Mutating an antibody against a DUF4351 domain-containing protein

The starting design is an antibody Fv that sits against helices and loops near the C-terminus of its target, a DUF4351 domain-containing protein from Pseudomonadaceae.

Target: MAYISIIERQGIEQGIDQGRISTLQSTLQKLLQLKFGESAAEYEQRLLQAEEVDLTLWTERVLFAETIEAVFAGKA

Starting design: VH: QVQLQQSGTELVMPGASVKMSCKASGYTSTNFYFHWVKQRPGQGLEWIGSIYHKNGKTSHNEKFKGKATLTVDESSSTAYMQLSSLTSEDSAVYFCSRSDKEEQVMDYWGQGTSVTVSS VL: DIVLTQSPAILSVSPGERVSFSCRASQNGLGMLHWYQQRTNESPRLIIKYDDILESGIPSRFSGSGSGTDFTLSINSVESEDIADYYCQQDVKKPYTFGGGTKLELK

Predicted structure:
């Protein structure tokens, strides 16, 4: 039986969240590069600074967007 | 301040063609789309197609392929829509609108062009 | 195609009342659901963009809410100049589509 302290549990949760965000960032960067080419590089810093909810939204939009600008439209 | 001025009312015979215009003014960027939207009397709004001001590239609602032809004169910032083989189903008000390339939303609209196809 | 279903077809209210307009999408709107006002014999006018962003120059009594497939336009105190048809519109994927509209009228 393993007992996890509040601090250890917080550390595990932060690691999982960071891993998920990093995967979303790299996946979205790859999709943008494949679909839109060199213009994807202009958005790299924006992906690094984005929250998970925005990364998820933009990843879904890539499926339908005809321009890279349309992926990021209306960001709050 | 962006303004879209559309050409005037058209009364036409079945089987004819009509070409209407939409002139944009008051903007600082050429990176925008013109959109065309149909509204039949007492009915809602229907997107016809779009054309990019800068290079004239079009996209159409499949329903209007073959019916509507979109062109643009970049130097005068005027978009045109030609409707061919007119029937009573084409009697409507036709709006143009624009969207900024970066935002996509139709934020400015023309006053509309009324087309009546006589029976 | 993404179908937008607006309800009710007609809203009858008194001045000063709060009113809400419903728009339901057949697919996720992905933050790209917009609202337009169209007064009689006028062109549509953008009022809310990207689900809930108030367009510049639109009175603050208008607001948008919702996400995913269920969206609401609200007017917190109806004024006589608000009498119009209201349409939701998506530009997630082509063809871009509009809802069937809701007519706002005064009692």
């Amino acid at each position: 039986m393993a007992y996890i302290s509040i601090i250890e549990r917080q550390g595990i949760e932060q690691g999982i969240d960071q891993g998920r965000i990093s995967t979303l960032q790299s996946t979205l960067q790859k999709l943008l590069q494949l679909k839109f080419g060199e213009s994807a590089a202009e958005y790299e810093q924006r992906l690094l600074q984005a929250e998970e909810v925005d990364l998820t939204l933009w990843t879904e939009r890539v499926l339908f967007a005809e321009t890279i600008e349309a992926v990021f439209a209306g960001k709050a | 301040q962006v303004q879209l001025q559309q050409s005037g009312t058209e009364l036409v015979m079945p089987g004819a063609s009509v070409k209407m215009s939409c002139k944009a003014s008051g903007y600082t960027s050429t990176n925008f789309y013109f959109h065309w939207v149909k509204q039949r009397p007492g009915q809602g709004l229907e997107w016809i197609g779009s054309i990019y001001h800068k290079n004239g590239k079009t996209s159409h609602n499949e329903k209007f392929k073959g019916k509507a032809t979109l062109t643009v004169d970049e130097s005068s910032s005027t978009a045109y829509m030609q409707l061919s083989s007119l029937t009573s189903e084409d009697s409507a008000v036709y709006f143009c609108s624009r969207s900024d390339k970066e935002e996509q939303v139709m934020d400015y609209w023309g006053q509309g062009t009324s087309v009546t196809v006589s029976s | 195609d993404i179908v937008l279903t607006q309800s009710p077809a007609i809203l009858s209210v008194s001045p000063g009342e709060r009113v809400s307009f419903s728009c339901r999408a057949s697919q996720n709107g992905l933050g790209m659901l917009h609202w337009y006002q169209q007064r009689t014999n006028e062109s549509p006018r953008l009022i809310i963009k990207y689900d809930d962003i108030l367009e510049s120059g639109i009175p603050s009594r208008f607001s948008g809410s919702g996400s995913g497939t269920d969206f609401t336009l609200s007017i917190n105190s109806v004024e006589s100049e608000d009498i119009a048809d209201y349409y939701c519109q998506q530009d997630v994927k082509k063809p871009y589509t509009f809802g069937g509209g809701t007519k706002l009228e005064l009692k």

However plausible, all structures and binding effects here are computed, not measured. H: and L: mark the antibody's heavy and light chains, target residues have no prefix, and numbering is sequential along each chain.

The light chain makes most of the contact. L:L30 lies against L57, E60, R61 and F64, with a backbone hydrogen bond to R61. L:M32 meets R61, L:Y50 covers A73 and G74, L:K93 rests on F64, and L:K94 forms a salt bridge with E66. H:E102 touches E69. Each trial mutates the incumbent, the best design so far.

1. Q: What does L:M32->E + L:Y50->S + L:K93->F do, replacing the residues on R61, A73/G74 and F64, respectively? A: The variant is expected to be a much weaker binder, and it cannot be placed reliably. Glutamate could in principle pair with R61, but the loss of methionine and tyrosine packing may matter more.

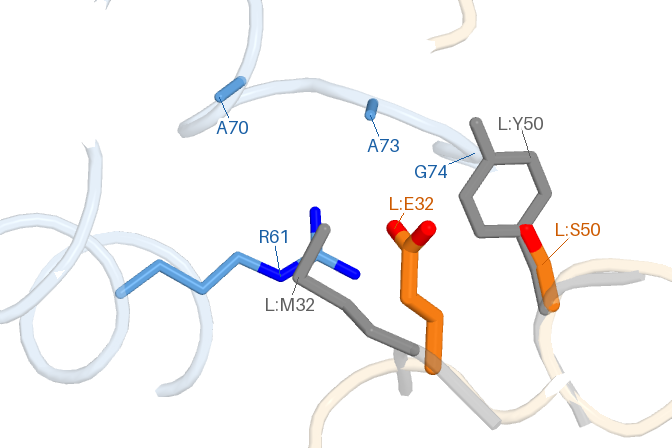
L:M32->E + L:Y50->S laid onto the incumbent's pose, with old side chains gray, new ones orange, and target residues R61, A70, A73 and G74 blue. Only one of the repeated predictions is pictured each time, with dashes for its possible hydrogen bonds; a bond that most other predictions lack is treated as absent in the text.

2. Q: L:G31 grazes L57 and R61, L:Y50 covers A73 and G74, and L:K93 meets F64. How does L:G31->F + L:Y50->H + L:K93->N fare? A: It is predicted to destabilize the complex greatly. Its contacts are uncertain, though phenylalanine may crowd CDR-L1 while the smaller, polar replacements offer less packing surface.

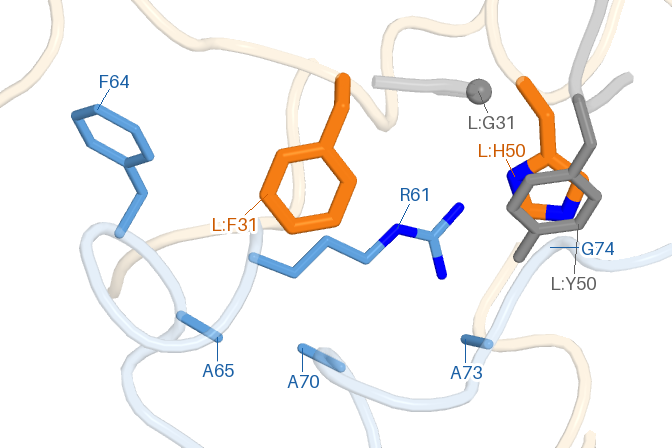
L:Y50->H + L:G31->F with R61, F64, A73 and G74.

3. Q: H:Y33 brushes T67, L:L30 nestles among L57, E60, R61 and F64, and L:Y50 covers A73 and G74. What follows from H:Y33->F + L:L30->W + L:Y50->I? A: This is expected to reduce affinity sharply. No dependable pose emerges. Tryptophan may fit the helical surface poorly, and isoleucine lacks tyrosine's flat face.

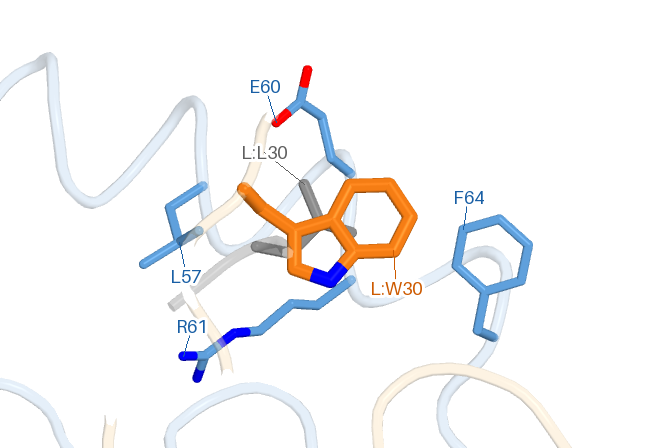
L:L30->W overlaid on the incumbent's pose, with L57, E60, R61 and F64.

4. Q: What about H:K101->T + L:L30->F + L:Y50->F, where the lysine skims T67 and E69, the leucine meets the R61 helix, and the tyrosine covers A73 and G74? A: A much weaker binder is expected, with no clear placement. L:F50 keeps the ring, so suspicion falls on the missing hydroxyl or the other mutations.

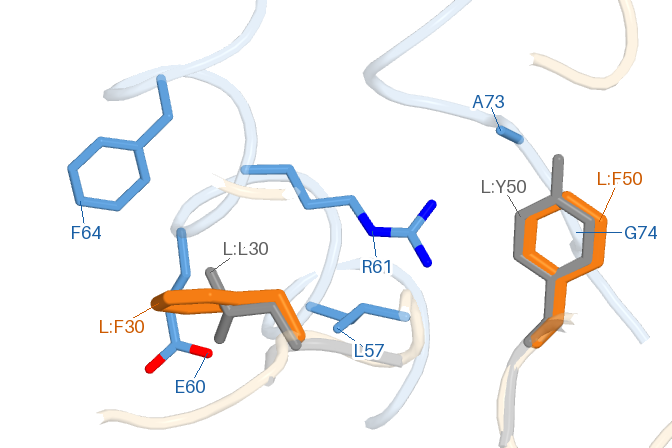
L:L30->F + L:Y50->F on the incumbent's pose, with L57, R61, F64, A73 and G74.

5. Q: H:Y33->F + L:L30->G + L:Y50->G alters a faint contact with T67 and the packing on the R61 helix and A73/G74. What happens? A: The set is predicted to destabilize the complex severely, leaving its geometry unresolved. Glycine removes both packing side chains and probably loosens their loops.

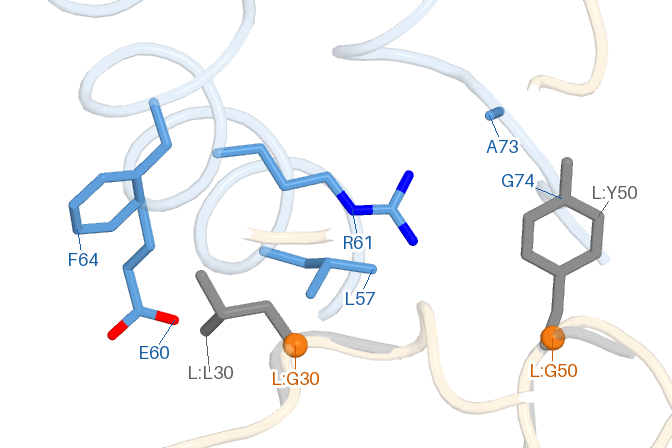
L:L30->G + L:Y50->G on the incumbent's pose, with L57, R61, F64, A73 and G74.

6. Q: L:G31 grazes L57 and R61, L:K93 rests on F64, and L:K94 pairs with E66. What does L:G31->V + L:K93->R + L:K94->A do? A: It is expected to reduce affinity greatly. The pose is unreliable, but alanine cannot form the salt bridge, and valine may strain a loop shaped around glycine.

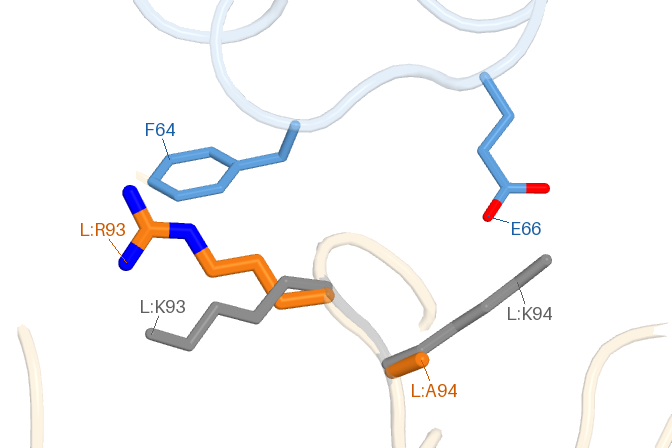
L:K93->R + L:K94->A overlaid on the incumbent's pose, with F64 and E66.

7. Q: H:T30 and L:G29 make no lasting target contact, while L:K93 rests on F64. How does H:T30->N + L:G29->V + L:K93->M fare? A: It is expected to be a stronger binder and becomes the incumbent. Of the new residues, only L:M93 touches the target, still at F64. Elsewhere, H:Q104 gains contact with A70 and A73, and H:E102 stops packing against E69. Flexible, uncharged methionine plausibly suits the aromatic ring, though its contribution is not isolated.

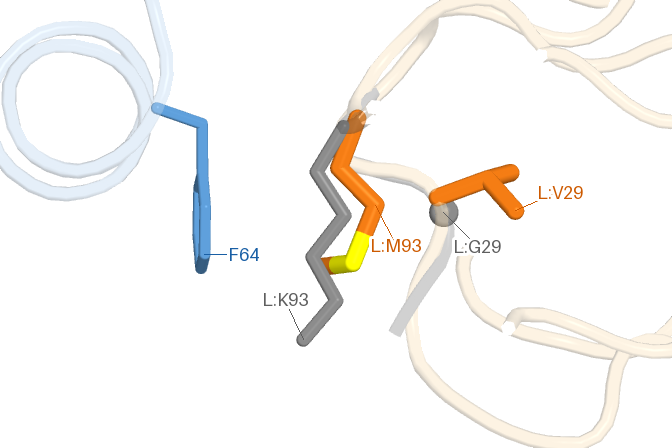
L:K93->M + L:G29->V with F64.

8. Q: H:E102 sits near the like-charged E69, L:L30 on the R61 helix, and L:Y50 on A73 and G74. What comes of H:E102->D + L:L30->D + L:Y50->L? A: The mutations are predicted to destabilize the complex greatly. No trustworthy pose results. H:D102 keeps the negative charge, and L:D30 may both lose hydrophobic packing and repel E60.

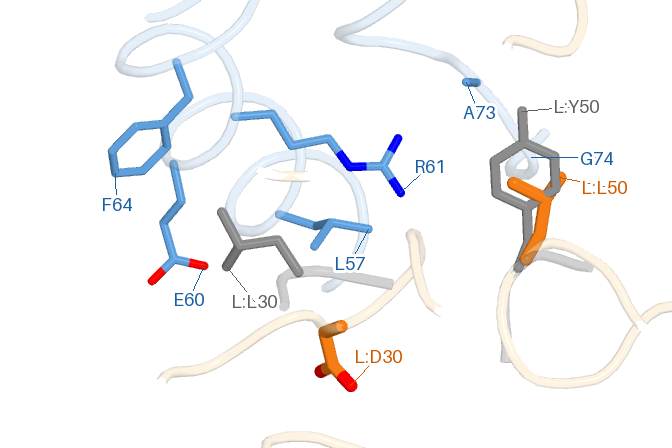
L:L30->D + L:Y50->L on the incumbent's pose, with E60, R61, F64, A73 and G74.

9. Q: H:S59 has no steady partner, H:E102 lies near E69, and L:I53 brushes G74. What does H:S59->Y + H:E102->W + L:I53->T do? A: It is expected to enhance affinity, and all three mutations are kept. H:Y59 reaches E66, H:W102 lies against E69, and L:T53 makes no lasting contact. Added aromatic packing and relief of charge repulsion are likely reasons.

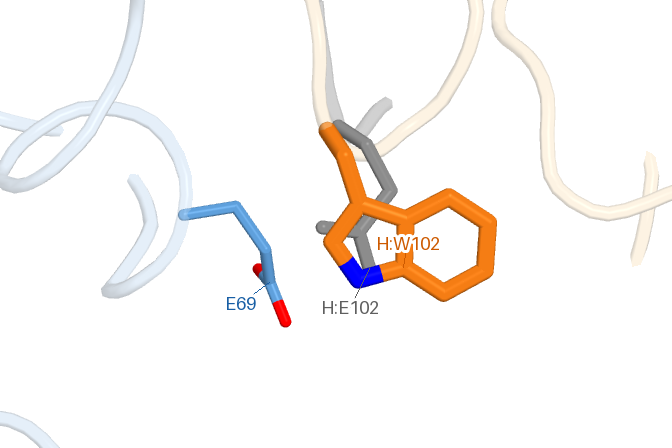
H:E102->W with E69.

10. Q: What about H:E103->R + L:D52->N + L:V92->F, whose original residues only skim A73, K75 and F64, respectively? A: The result is expected to be a far weaker binder, and its placement is uncertain. Phenylalanine may be too bulky here, and removing acidic groups could lessen attraction to K75.

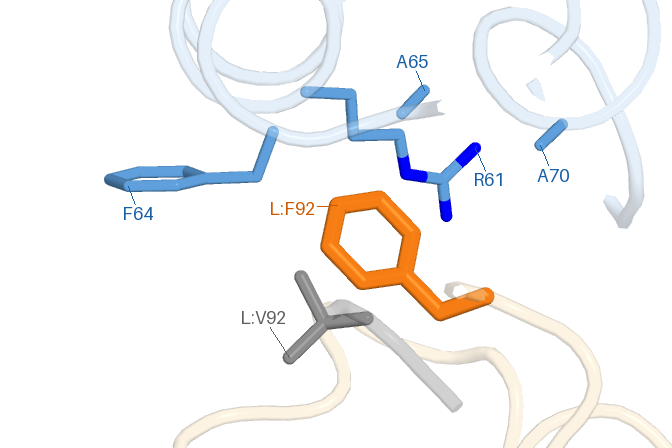
L:V92->F with R61, F64, A65 and A70.

11. Q: H:K101 now forms a salt bridge with E69, L:L30 lies along the R61 helix, and L:M32 meets R61 itself. How does H:K101->R + L:L30->Y + L:M32->F fare? A: It is expected to reduce affinity steeply. New contacts cannot be assigned. Arginine preserves the charge, so crowding by the aromatic rings in CDR-L1 is a reasonable guess.

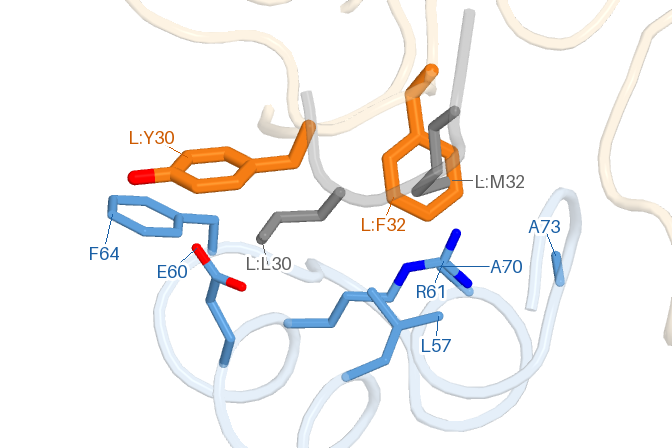
L:L30->Y + L:M32->F with L57, E60, R61, F64 and A73.

12. Q: H:Y59->R + H:K101->R + L:L30->Q replaces the partners of E66, E69 and the R61 helix. What is the effect? A: The combination is predicted to destabilize the complex severely, and no reliable pose is found. Arginines might complement the glutamates, but losing tyrosine's ring and leucine's hydrophobic surface may outweigh that.

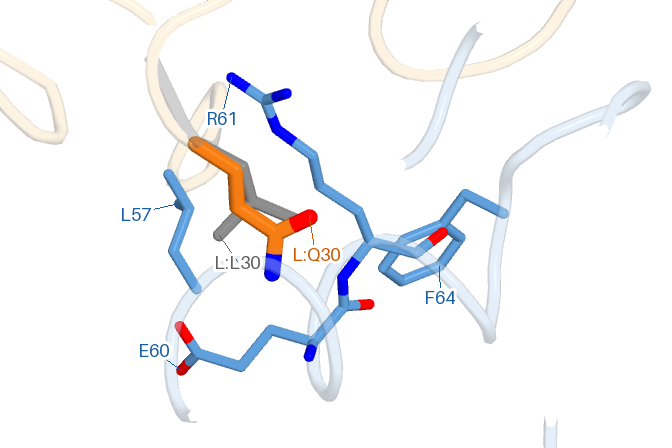
L:L30->Q overlaid on the incumbent's pose, with L57, E60, R61 and F64.

13. Q: H:T58 lacks a steady contact, H:Y59 meets E66, and H:Q104 spans E69, A70 and A73. What follows from H:T58->A + H:Y59->S + H:Q104->N? A: A much weaker binder is expected. Its pose is unsettled, but the shorter serine and asparagine probably fall short of the target.

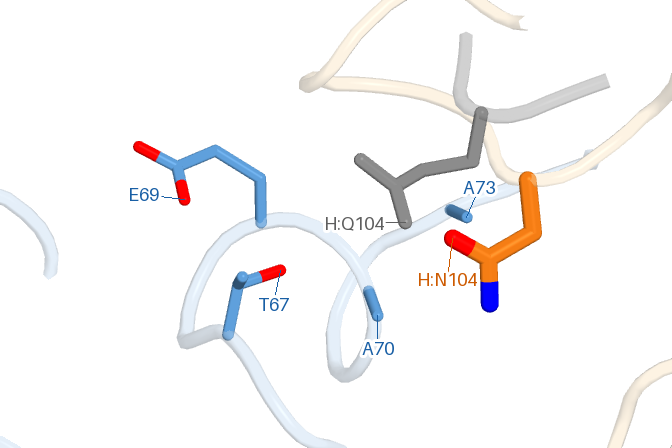
H:Q104->N with T67, E69, A70 and A73.

14. Q: What does H:N55->D + H:S99->M + L:D91->N do, given that none of these residues consistently touches the target? A: It is predicted to stabilize the complex and becomes the incumbent. The new residues also lack steady contacts, while L:M32 takes over packing against A73 from L:Y50. Direct contacts do not explain the gain; a shift in the loops might.

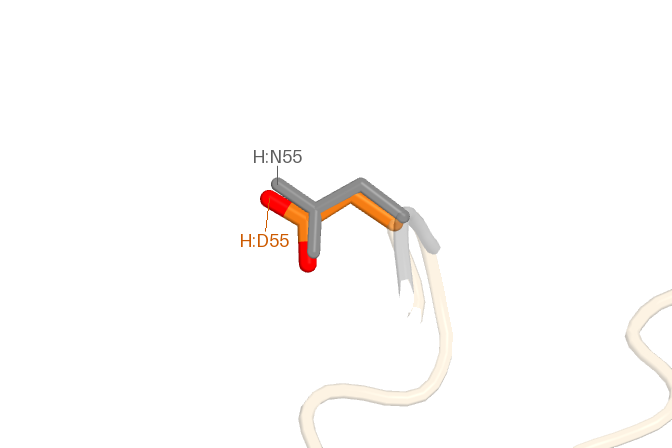
H:N55->D, with no target residue near enough to draw.

15. Q: H:Y59 and L:K94 both meet E66, the lysine through a salt bridge, while L:Y96 has no steady partner. How does H:Y59->F + L:K94->A + L:Y96->M fare? A: It is expected to reduce affinity greatly. H:F59 still lies against E66, L:A94 hardly reaches it, and L:M96 stays uninvolved. Losing the lysine is the likeliest cause, consistent with trial 6, though neither trial isolates it.

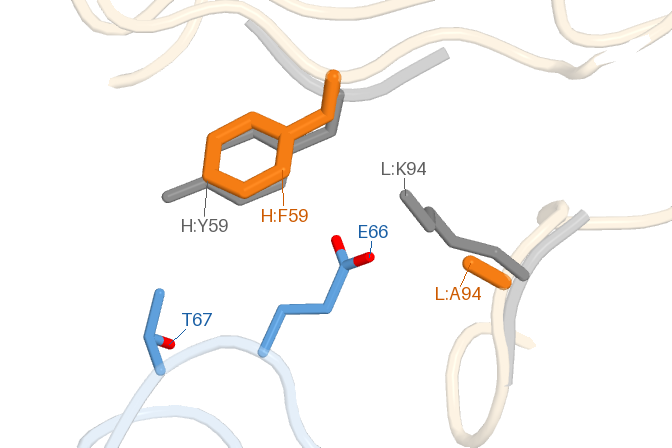
H:Y59->F + L:K94->A with E66 and T67.

16. Q: H:T58 and L:L33 make no lasting contact, and L:V92 grazes F64. What comes of H:T58->I + L:L33->F + L:V92->I? A: The variant is expected to be a stronger binder and replaces the incumbent. L:I92 rests against R61, while the other two remain off the interface. Isoleucine may add reach without the bulk of the phenylalanine in trial 10, although indirect effects of its companions are possible.

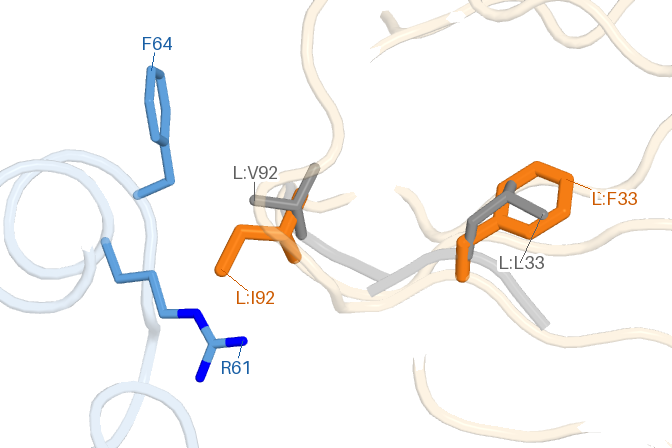
L:V92->I + L:L33->F with R61 and F64.

The best design carries the mutations of trials 7, 9, 14 and 16. It is expected to be a much stronger binder than the starting design, and its interface is predicted with confidence.

Final design: VH: QVQLQQSGTELVMPGASVKMSCKASGYTSNNFYFHWVKQRPGQGLEWIGSIYHKDGKIYHNEKFKGKATLTVDESSSTAYMQLSSLTSEDSAVYFCSRMDKWEQVMDYWGQGTSVTVSS VL: DIVLTQSPAILSVSPGERVSFSCRASQNVLGMFHWYQQRTNESPRLIIKYDDTLESGIPSRFSGSGSGTDFTLSINSVESEDIADYYCQQNIMKPYTFGGGTKLELK

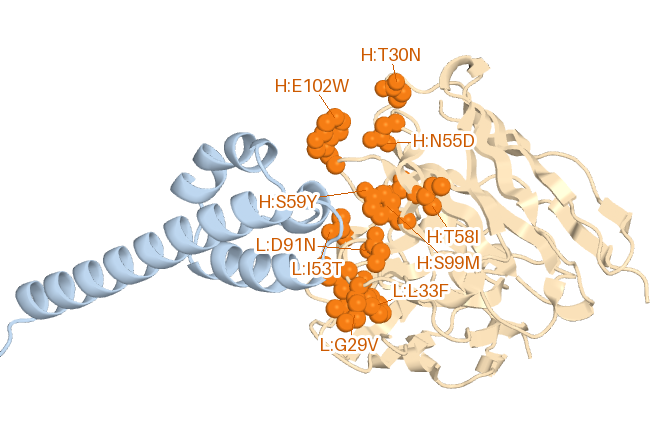
The whole final complex, with the target pale blue, the binder pale orange, and side chains that differ from the start as orange spheres.

On the R61 helix, the predictions favor medium-sized hydrophobic side chains: L:L30 among L57, E60, R61 and F64, L:M32 between R61 and A73, L:I92 on R61, and L:M93 on F64. At E66 and E69 they favor an aromatic ring alongside a lysine. H:Y59 and L:K94 lie against E66, although the final model lacks the earlier salt bridge there, while H:W102 and the salt-bridging H:K101 meet E69. Toward the C-terminus, the long polar H:Q104 spans E69, A70 and A73, the aromatic L:Y50 again covers A73 and G74, and the acidic L:D52 pairs with K75.

The predictions disfavor replacing L:L30 or L:Y50, enlarging L:G31, shortening L:K94 or H:Q104, swapping L:I92 for a bulky ring, and leaving an acidic side chain beside E69. Because the mutations always come in groups, each preference is an inference from combined effects.